# Loop variants of a nanobody against human kininogen-1

The target is a cystatin-type domain of human kininogen-1, the plasma precursor of bradykinin.

Target sequence: CNDKDLFKAVDAALKKYNSQNQSNNQFVLYRITEATKTVGSDTFYSFKYEIKEGDCPVQSGKTWQDCEYKDAAKAATGECTATVGKRSSTKFSVATQTCQITPAE

Starting nanobody: QWQLVESGGGLVQAGGSLRLSCTASGFSLSRSLLGWYRQTAGNEREWVAFIFGKRFLQYADSVKGRFTISRDNAKNTVYLQMNSLKPEDTAVYYCAAFGLSDDEDTHWGQGTPVTVSS

The predicted pose of the binder on its target:
Amino acid sequence: CNDKDLFKAVDAALKKYNSQNQSNNQFVLYRITEATKTVGSDTFYSFKYEIKEGDCPVQSGKTWQDCEYKDAAKAATGECTATVGKRSSTKFSVATQTCQITPAE
Amino acid sequence: QWQLVESGGGLVQAGGSLRLSCTASGFSLSRSLLGWYRQTAGNEREWVAFIFGKRFLQYADSVKGRFTISRDNAKNTVYLQMNSLKPEDTAVYYCAAFGLSDDEDTHWGQGTPVTVSS
Repeated sequence: CNDKDLFKAVDAALKKYNSQNQSNNQFVLYRITEATKTVGSDTFYSFKYEIKEGDCPVQSGKTWQDCEYKDAAKAATGECTATVGKRSSTKFSVATQTCQITPAE
Repeated sequence: QWQLVESGGGLVQAGGSLRLSCTASGFSLSRSLLGWYRQTAGNEREWVAFIFGKRFLQYADSVKGRFTISRDNAKNTVYLQMNSLKPEDTAVYYCAAFGLSDDEDTHWGQGTPVTVSS
């Protein structure tokens, strides 16, 4: 997948998740598993993505892109589905998002 | 003020290897979508690879298994390790940094030529 706008949409979704999540640490992108682009009067990206708990506290001033994954045995993981609307070349609005988190064991 | 500078291109025999570097000054690469593109005369730039965050990597099918993108945030540098080079890899290679928010711009390097002889 080489669509740079898909990555902008995923960035918007994950940043929104991290701003709202209850965890002490930010989650970091692991995989994008399904993605579709719908072009009509507006452009929308619908995708599934996987995340892993990172090593950056949520109040660190960093974004998920600055973080490494936590040790695999201690990292929570998540699977998310999102729809994001393209407002401009640089502005993307998250319309819907649902994430299911599996705690570290 | 800000710039991206590619280096490491040159002439190489088929089957050989090159490592391209792209160093940013005046802005941080750590919060951008980073990519490598290549262009032959008379054609549009062709996407080669992306790195997103620290660990999310994507490659064009034509280079999978031969090229590796990586980054060194301490040096503000992105790399393209190119192995098993073929004559069809001959192109000018460009690095790019794509901003991910409203106030961040797209930056392109000047390009570094790579020639793979048979």

The site spans the target's helix from Lys4 to Lys15, a strand around Leu29, the stretch from Gly61 to Tyr69, and Thr90 and Lys91. Numbering runs sequentially along each chain and follows no antibody scheme. Structures and binding changes alike are computed by a predictive model, not measured. Each mutant is made from, and compared with, the best design so far, called the reference.

## Leu33Tyr and Lys54Trp

This mutant puts large aromatics in place of the binder's Leu33 in CDR1 and Lys54 in CDR2. The starting design has no reliable placement on the target, so their contacts are unknown. In predicted binding, the variant is impaired. Its placement is also uncertain, leaving the loss unexplained. The starting design remains the reference.

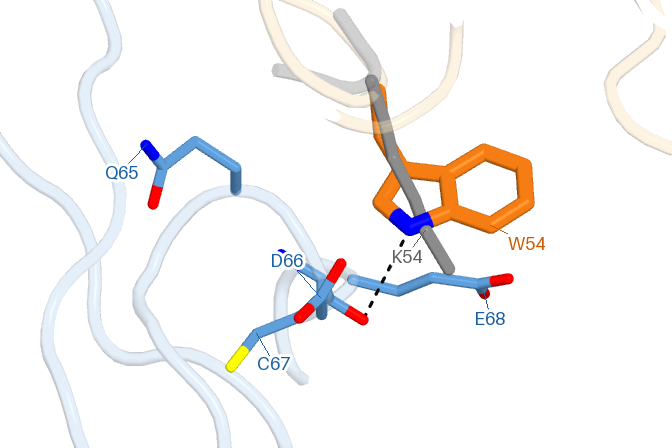
Lys54Trp beside target Gln65 to Glu68, with the old side chain gray, the new one orange and target residues blue. The close-ups each come from a single predicted structure, whose polar contacts are dashed; a bond that most other predictions lack is treated as absent in the text.

## Ser30Glu and Leu100Phe

Binder Ser30 in CDR1 becomes acidic and Leu100 in CDR3 becomes aromatic, again with no trustworthy contacts to start from. The binder bearing these edits is expected to stick slightly less well than the reference. The model settles on no clear arrangement that could explain the dip, and neither edit is kept.

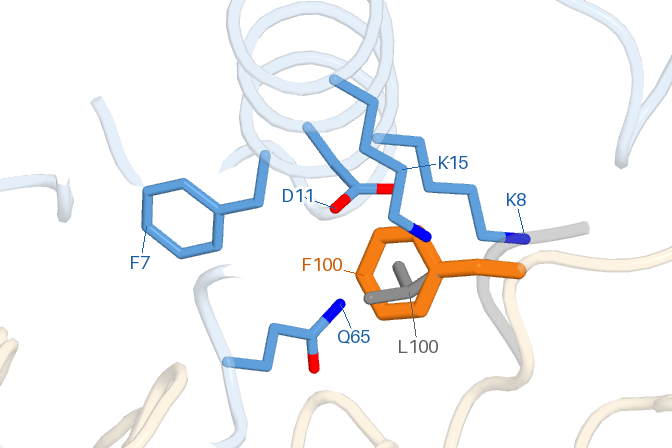
Leu100Phe with target Phe7, Lys8, Asp11, Lys15 and Gln65.

## Gln58Glu and Phe98Tyr

Binder Gln58 in CDR2 trades its amide for a carboxylate, and Phe98 in CDR3 gains a hydroxyl. Neither has an assignable partner in the reference. Once the edits are introduced, the predicted interaction stays about the same. The docking is still unresolved, so this says little about either position. The reference stands.

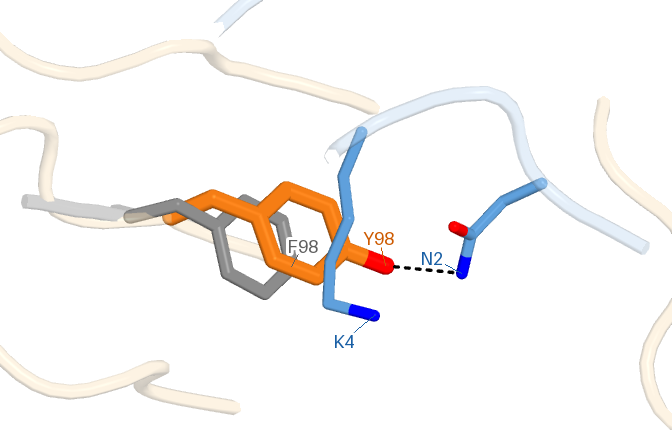
Phe98Tyr with target Asn2 and Lys4.

## Ser32Arg and Ser101Glu

The binder's Ser32 in CDR1 and Ser101 in CDR3, whose contacts are unknown, become long, charged residues. The change seems to help greatly in the prediction, and the complex now has a credible arrangement.

Binder Glu101 forms a salt bridge with target Lys15, although it also lies near the like-charged Asp11. Binder Arg32 only grazes target Gln65. The bridge plausibly anchors CDR3 to the helix, but the edits' shares cannot be separated. This mutant becomes the reference.

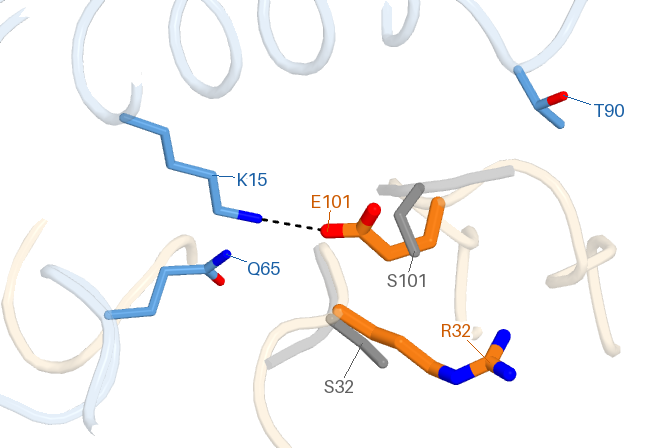
Ser101Glu and Ser32Arg with target Lys15, Gln65 and Thr90.

## Arg31His and Asp102Thr

Binder Arg31 in CDR1 makes a salt bridge with target Asp66, and its backbone hydrogen-bonds to Gln65. Asp102 in CDR3 rests against target Lys91. Binding-wise, the modelled variant is essentially unchanged.

His31 lies against target Thr63, Gln65 and Asp66 and hydrogen-bonds to Asp66, which may make up for the lost bridge. Thr102 just brushes target Thr90, and binder Leu100 loses contact with target Asp11. The edits are not carried forward.

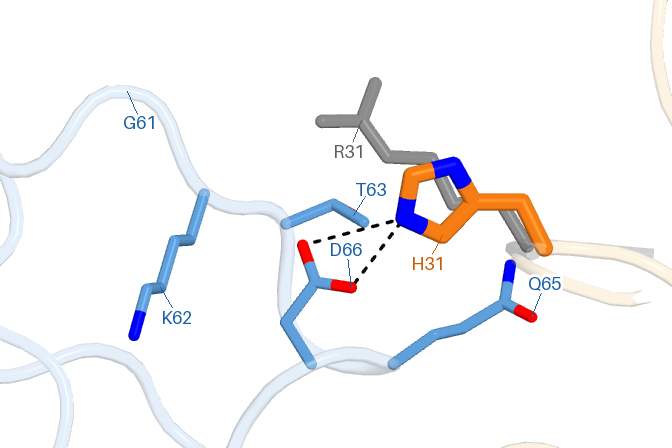
Arg31His with target Gly61, Lys62, Thr63, Gln65 and Asp66.

## Phe52Met and Asp102Glu

Binder Phe52 in CDR2 presses against target Phe7, Asp11, Leu29 and Trp64, while Asp102 meets target Lys91. The binder with methionine and glutamate here is predicted to hold the target far better than the reference.

Met52 keeps to target Phe7 and Trp64, and Glu102 still lies against Lys91. Binder Gln58 now reaches target Phe7, binder Phe56 leaves target Tyr30, and binder Glu101 no longer sits close to target Asp11. Flexible methionine may fit the aromatic patch better, and charge repulsion may ease, though neither edit is tested alone. Both enter the reference.

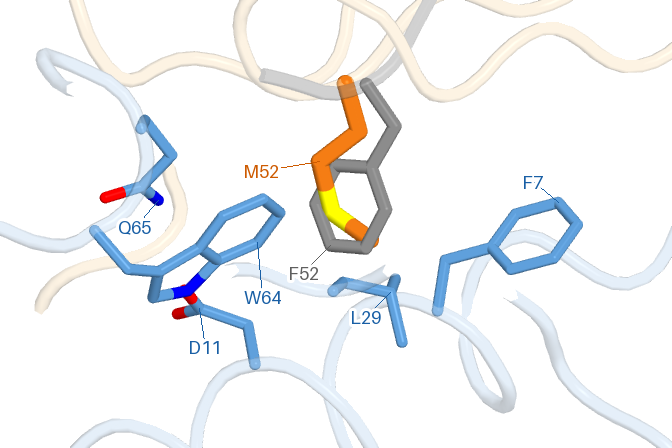
Phe52Met with target Phe7, Asp11, Leu29, Trp64 and Gln65.

## Phe56Val and Thr106Asp

Binder Phe56 in CDR2 covers target Phe7, Leu29 and Ile32, whereas Thr106 in CDR3 has no consistent partner. With valine and aspartate introduced, the computed interaction strengthens.

Val56 touches only target Leu29, and Asp106 forms a salt bridge with target Lys8. The added charge pairing on the helix is a plausible source of the gain, and a large ring at position 56 appears dispensable. Both edits are carried forward.

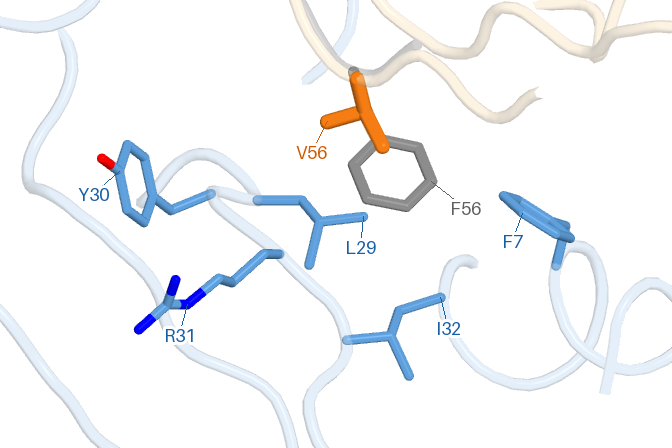
Phe56Val with the target's Phe7, Leu29, Tyr30, Arg31 and Ile32.

## Lys54Leu and Arg55Phe

In CDR2, binder Lys54 runs along target Asp66, Cys67 and Glu68, hydrogen-bonding to the Asp66 backbone and forming a salt bridge with Glu68. Its neighbour Arg55 also pairs with target Glu68 and leans on Tyr69. In terms of predicted binding, the mutant is impaired.

Leu54 and Phe55 still touch target Glu68, and Phe55 retains Tyr69, but neither can complement an acid. That loss probably outweighs new contacts from binder Arg31 to target Gln65 and binder Gln58 to target Asn2. The reference is unchanged.

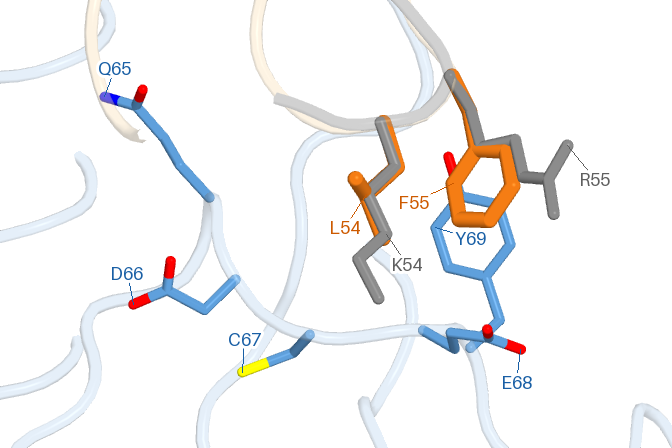
Lys54Leu and Arg55Phe with target Gln65 to Tyr69.

## Asp103Tyr and Glu104Thr

These edits neutralize neighbouring acids in the binder's CDR3, each of which only skims target Thr90. The resulting binder is expected to stick less well than the reference.

Tyr103 and Thr104 remain just as marginal. However, binder Glu102 loses the salt bridge it makes with target Lys91 in the reference, and binder Arg31 shifts its packing from target Asp66 to Gln65. The acids may act indirectly, through loop shape or overall charge. Both are retained.

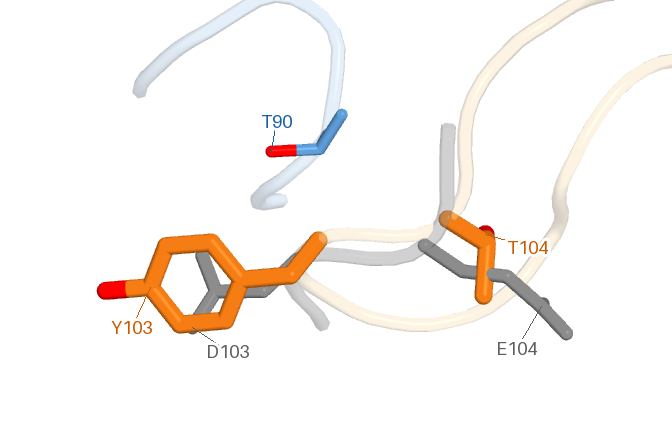
Asp103Tyr and Glu104Thr with target Thr90.

## Gly99Tyr and Glu104Leu

In CDR3, binder Gly99 is in faint contact with target Lys8, as Glu104 is with target Thr90. Once tyrosine and leucine are introduced, the predicted interaction weakens sharply.

Tyr99 gains no real purchase on Lys8, and Leu104 has no lasting contact. The salt bridges from binder Glu102 to target Lys91 and binder Asp106 to target Lys8 disappear, while framework Trp47 slips from target Asn2 to Asp3. Glycine may allow a loop shape that aims those acids correctly, although losing Glu104 could also contribute. The mutant is set aside.

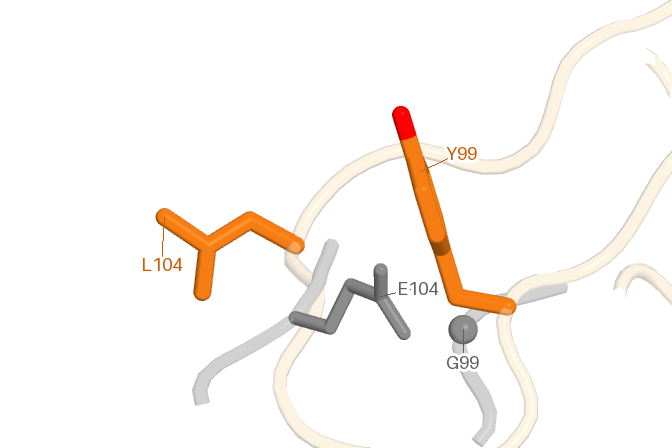
Gly99Tyr and Glu104Leu, with no target residue near enough to draw.

## Lys54Tyr and Gln58Met

Binder Lys54 engages the target's Asp66 backbone and Glu68 carboxylate, while Gln58, also in CDR2, sits against target Phe7. In the model, the change seems to hurt.

Met58 preserves the Phe7 contact. Tyr54 lies on target Asp66 and Cys67 without the lysine's hydrogen bond or salt bridge, and binder Glu101 is again close to target Asp11. Poorer charge matching is a likely cause. Neither edit is kept.

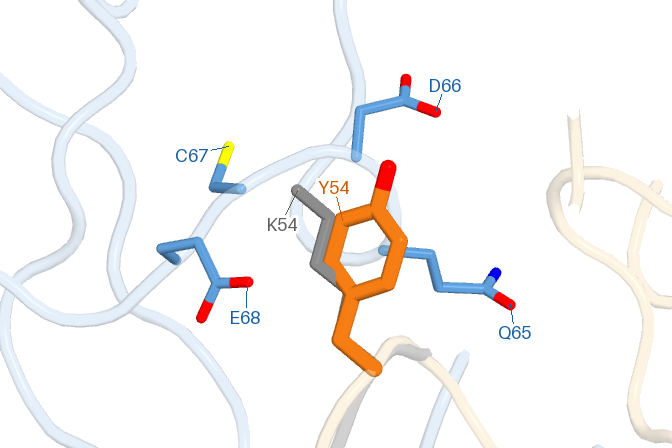
Lys54Tyr with target Gln65, Asp66, Cys67 and Glu68.

## Lys54Leu and Glu104Tyr

This mutant removes the charges of binder Lys54, paired with target Glu68, and binder Glu104, at the fringe of target Thr90. It is predicted to grip the target more weakly than the reference does.

Leu54 keeps the packing along target Asp66, Cys67 and Glu68 but none of the polar bonds. Binder Arg31 trades packing against target Asp66 for contacts with Gly61 and Thr63. Filling the space at position 54 seems insufficient, though Tyr104, still only skimming Thr90, may share the blame. The reference stands.

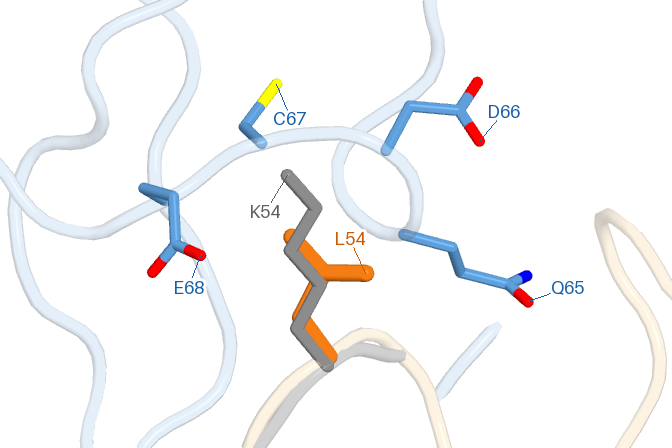
Lys54Leu with target Gln65, Asp66, Cys67 and Glu68.

## Arg55Ile and Val56Ile

Binder Arg55 bridges to target Glu68 and lies against Tyr69, while binder Val56 touches target Leu29. With isoleucine at both positions, the modelled interaction weakens.

Ile55 moves to target Leu29 and Tyr30, and Ile56 has no stable partner. Binder Lys54 also loses its hold on target Asp66. A hydrophobic residue at position 55 may draw CDR2 away from the acidic stretch. Both edits are dropped.

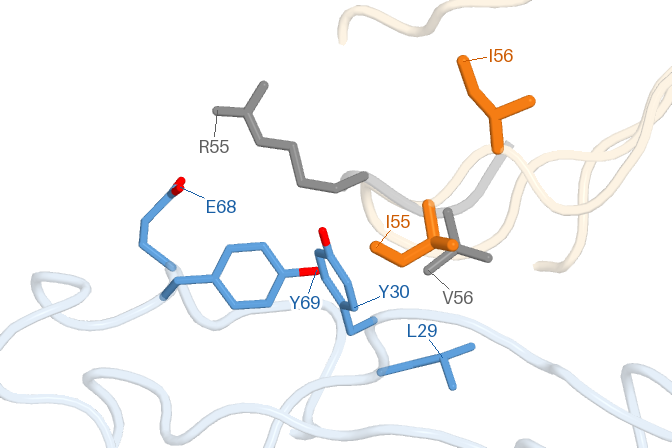
Arg55Ile and Val56Ile with target Leu29, Tyr30, Glu68 and Tyr69.

## Glu101Asn and Glu102Trp

In CDR3, binder Glu101 and Glu102 form salt bridges with target Lys15 and Lys91, respectively. Replacing them appears to hurt predicted binding.

Asn101 hydrogen-bonds to target Lys15, and the backbone of Trp102 hydrogen-bonds to target Thr90. These neutral interactions probably fall short of the charge pairs, even though binder Asp106 gains a bridge to target Lys4. The glutamates stay.

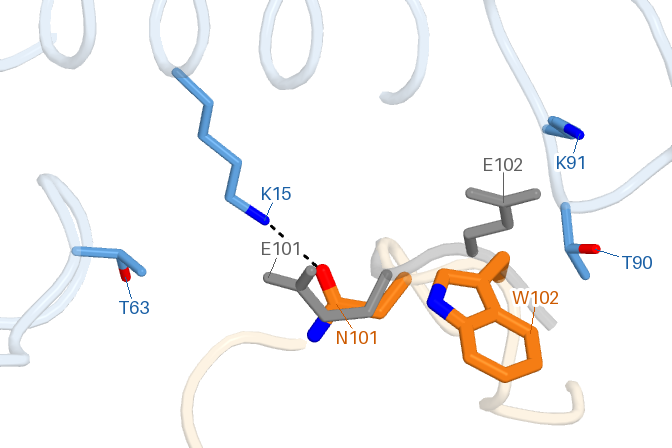
Glu101Asn and Glu102Trp with target Lys15, Thr63, Thr90 and Lys91.

## Phe50Ile and Val56Ala

Both edits shrink CDR2 side chains. Binder Phe50 spans target Asn2, Lys4 and Phe7, and Val56 meets target Leu29. Binding-wise, the computed variant is severely impaired.

Ala56 still reaches Leu29, but Ile50 retains only Phe7. This suggests that the broad ring matters for covering the start of the target helix, although the smaller alanine may add to the loss. The reference is retained.

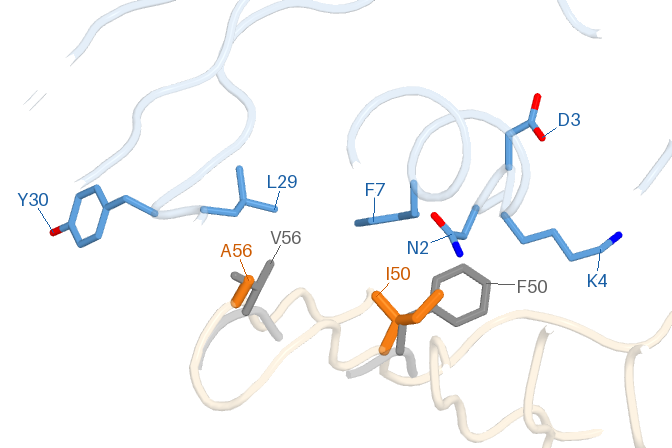
Phe50Ile and Val56Ala with target Asn2, Asp3, Lys4, Phe7, Leu29 and Tyr30.

## Arg31Tyr and Leu100Asn

Binder Arg31 in CDR1 pairs with target Asp66, and Leu100 in CDR3 rests on target Lys8 and Asp11. The binder bearing tyrosine and asparagine is expected to stick worse than the reference.

Tyr31 contacts target Thr63, Gln65 and Asp66 without a salt bridge. Asn100 leaves the helix and just reaches target Thr90. Binder Glu101 and Glu102 lose their bridges, and binder Lys54 its hydrogen bond. Since the earlier His31 mutant lacks the Asp66 bridge at no apparent net cost, a displaced CDR3 is the likelier explanation. Neither edit is kept.

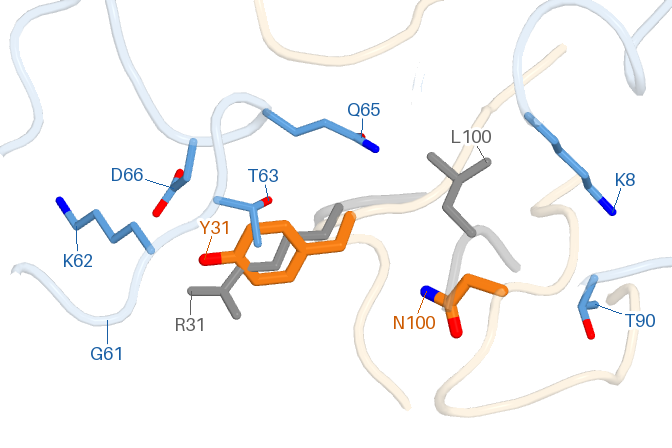
Arg31Tyr and Leu100Asn with target Lys8, Gly61 to Thr63, Gln65, Asp66 and Thr90.

## The design with Ser32Arg, Phe52Met, Phe56Val, Ser101Glu, Asp102Glu and Thr106Asp

This combination ranks best overall. Its interface is modelled with confidence, and its predicted binding is far better than that of the start.

Final sequence: QWQLVESGGGLVQAGGSLRLSCTASGFSLSRRLLGWYRQTAGNEREWVAFIMGKRVLQYADSVKGRFTISRDNAKNTVYLQMNSLKPEDTAVYYCAAFGLEEDEDDHWGQGTPVTVSS

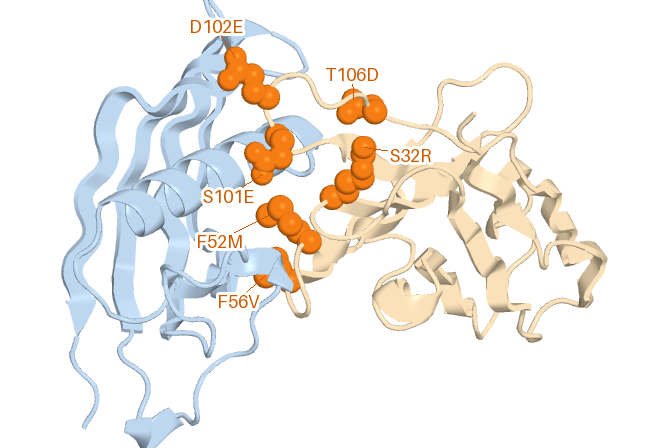
The whole complex, with the target pale blue, the binder pale orange and side chains that differ from the start as orange spheres.

The predictions favor a hydrophobic centre flanked by matched charges, though paired edits make each position's role an inference. At the centre, target Phe7 is met by the binder's Leu33, Gln58, an aromatic Phe50 and a flexible Met52, which also touches target Trp64. Binder Trp47 and Phe98 cover target Asn2 and Lys4, respectively, and valine at position 56 suffices against target Leu29.

Facing target Asp66 and Glu68, the model prefers the binder's basic Lys54 and Arg55, with arginine or perhaps histidine at position 31. In CDR3 it favors acids at 101, 102 and 106, opposite target Lys15, Lys91 and Lys8, with Gly99 and Leu100 apparently holding the loop in place.

The predictions argue against hydrophobic or aromatic replacements at binder positions 54 and 55, losing the ring at 50, adding bulk at 99 and making 100 polar. They also discourage stripping acids from CDR3, even those that hardly reach the target.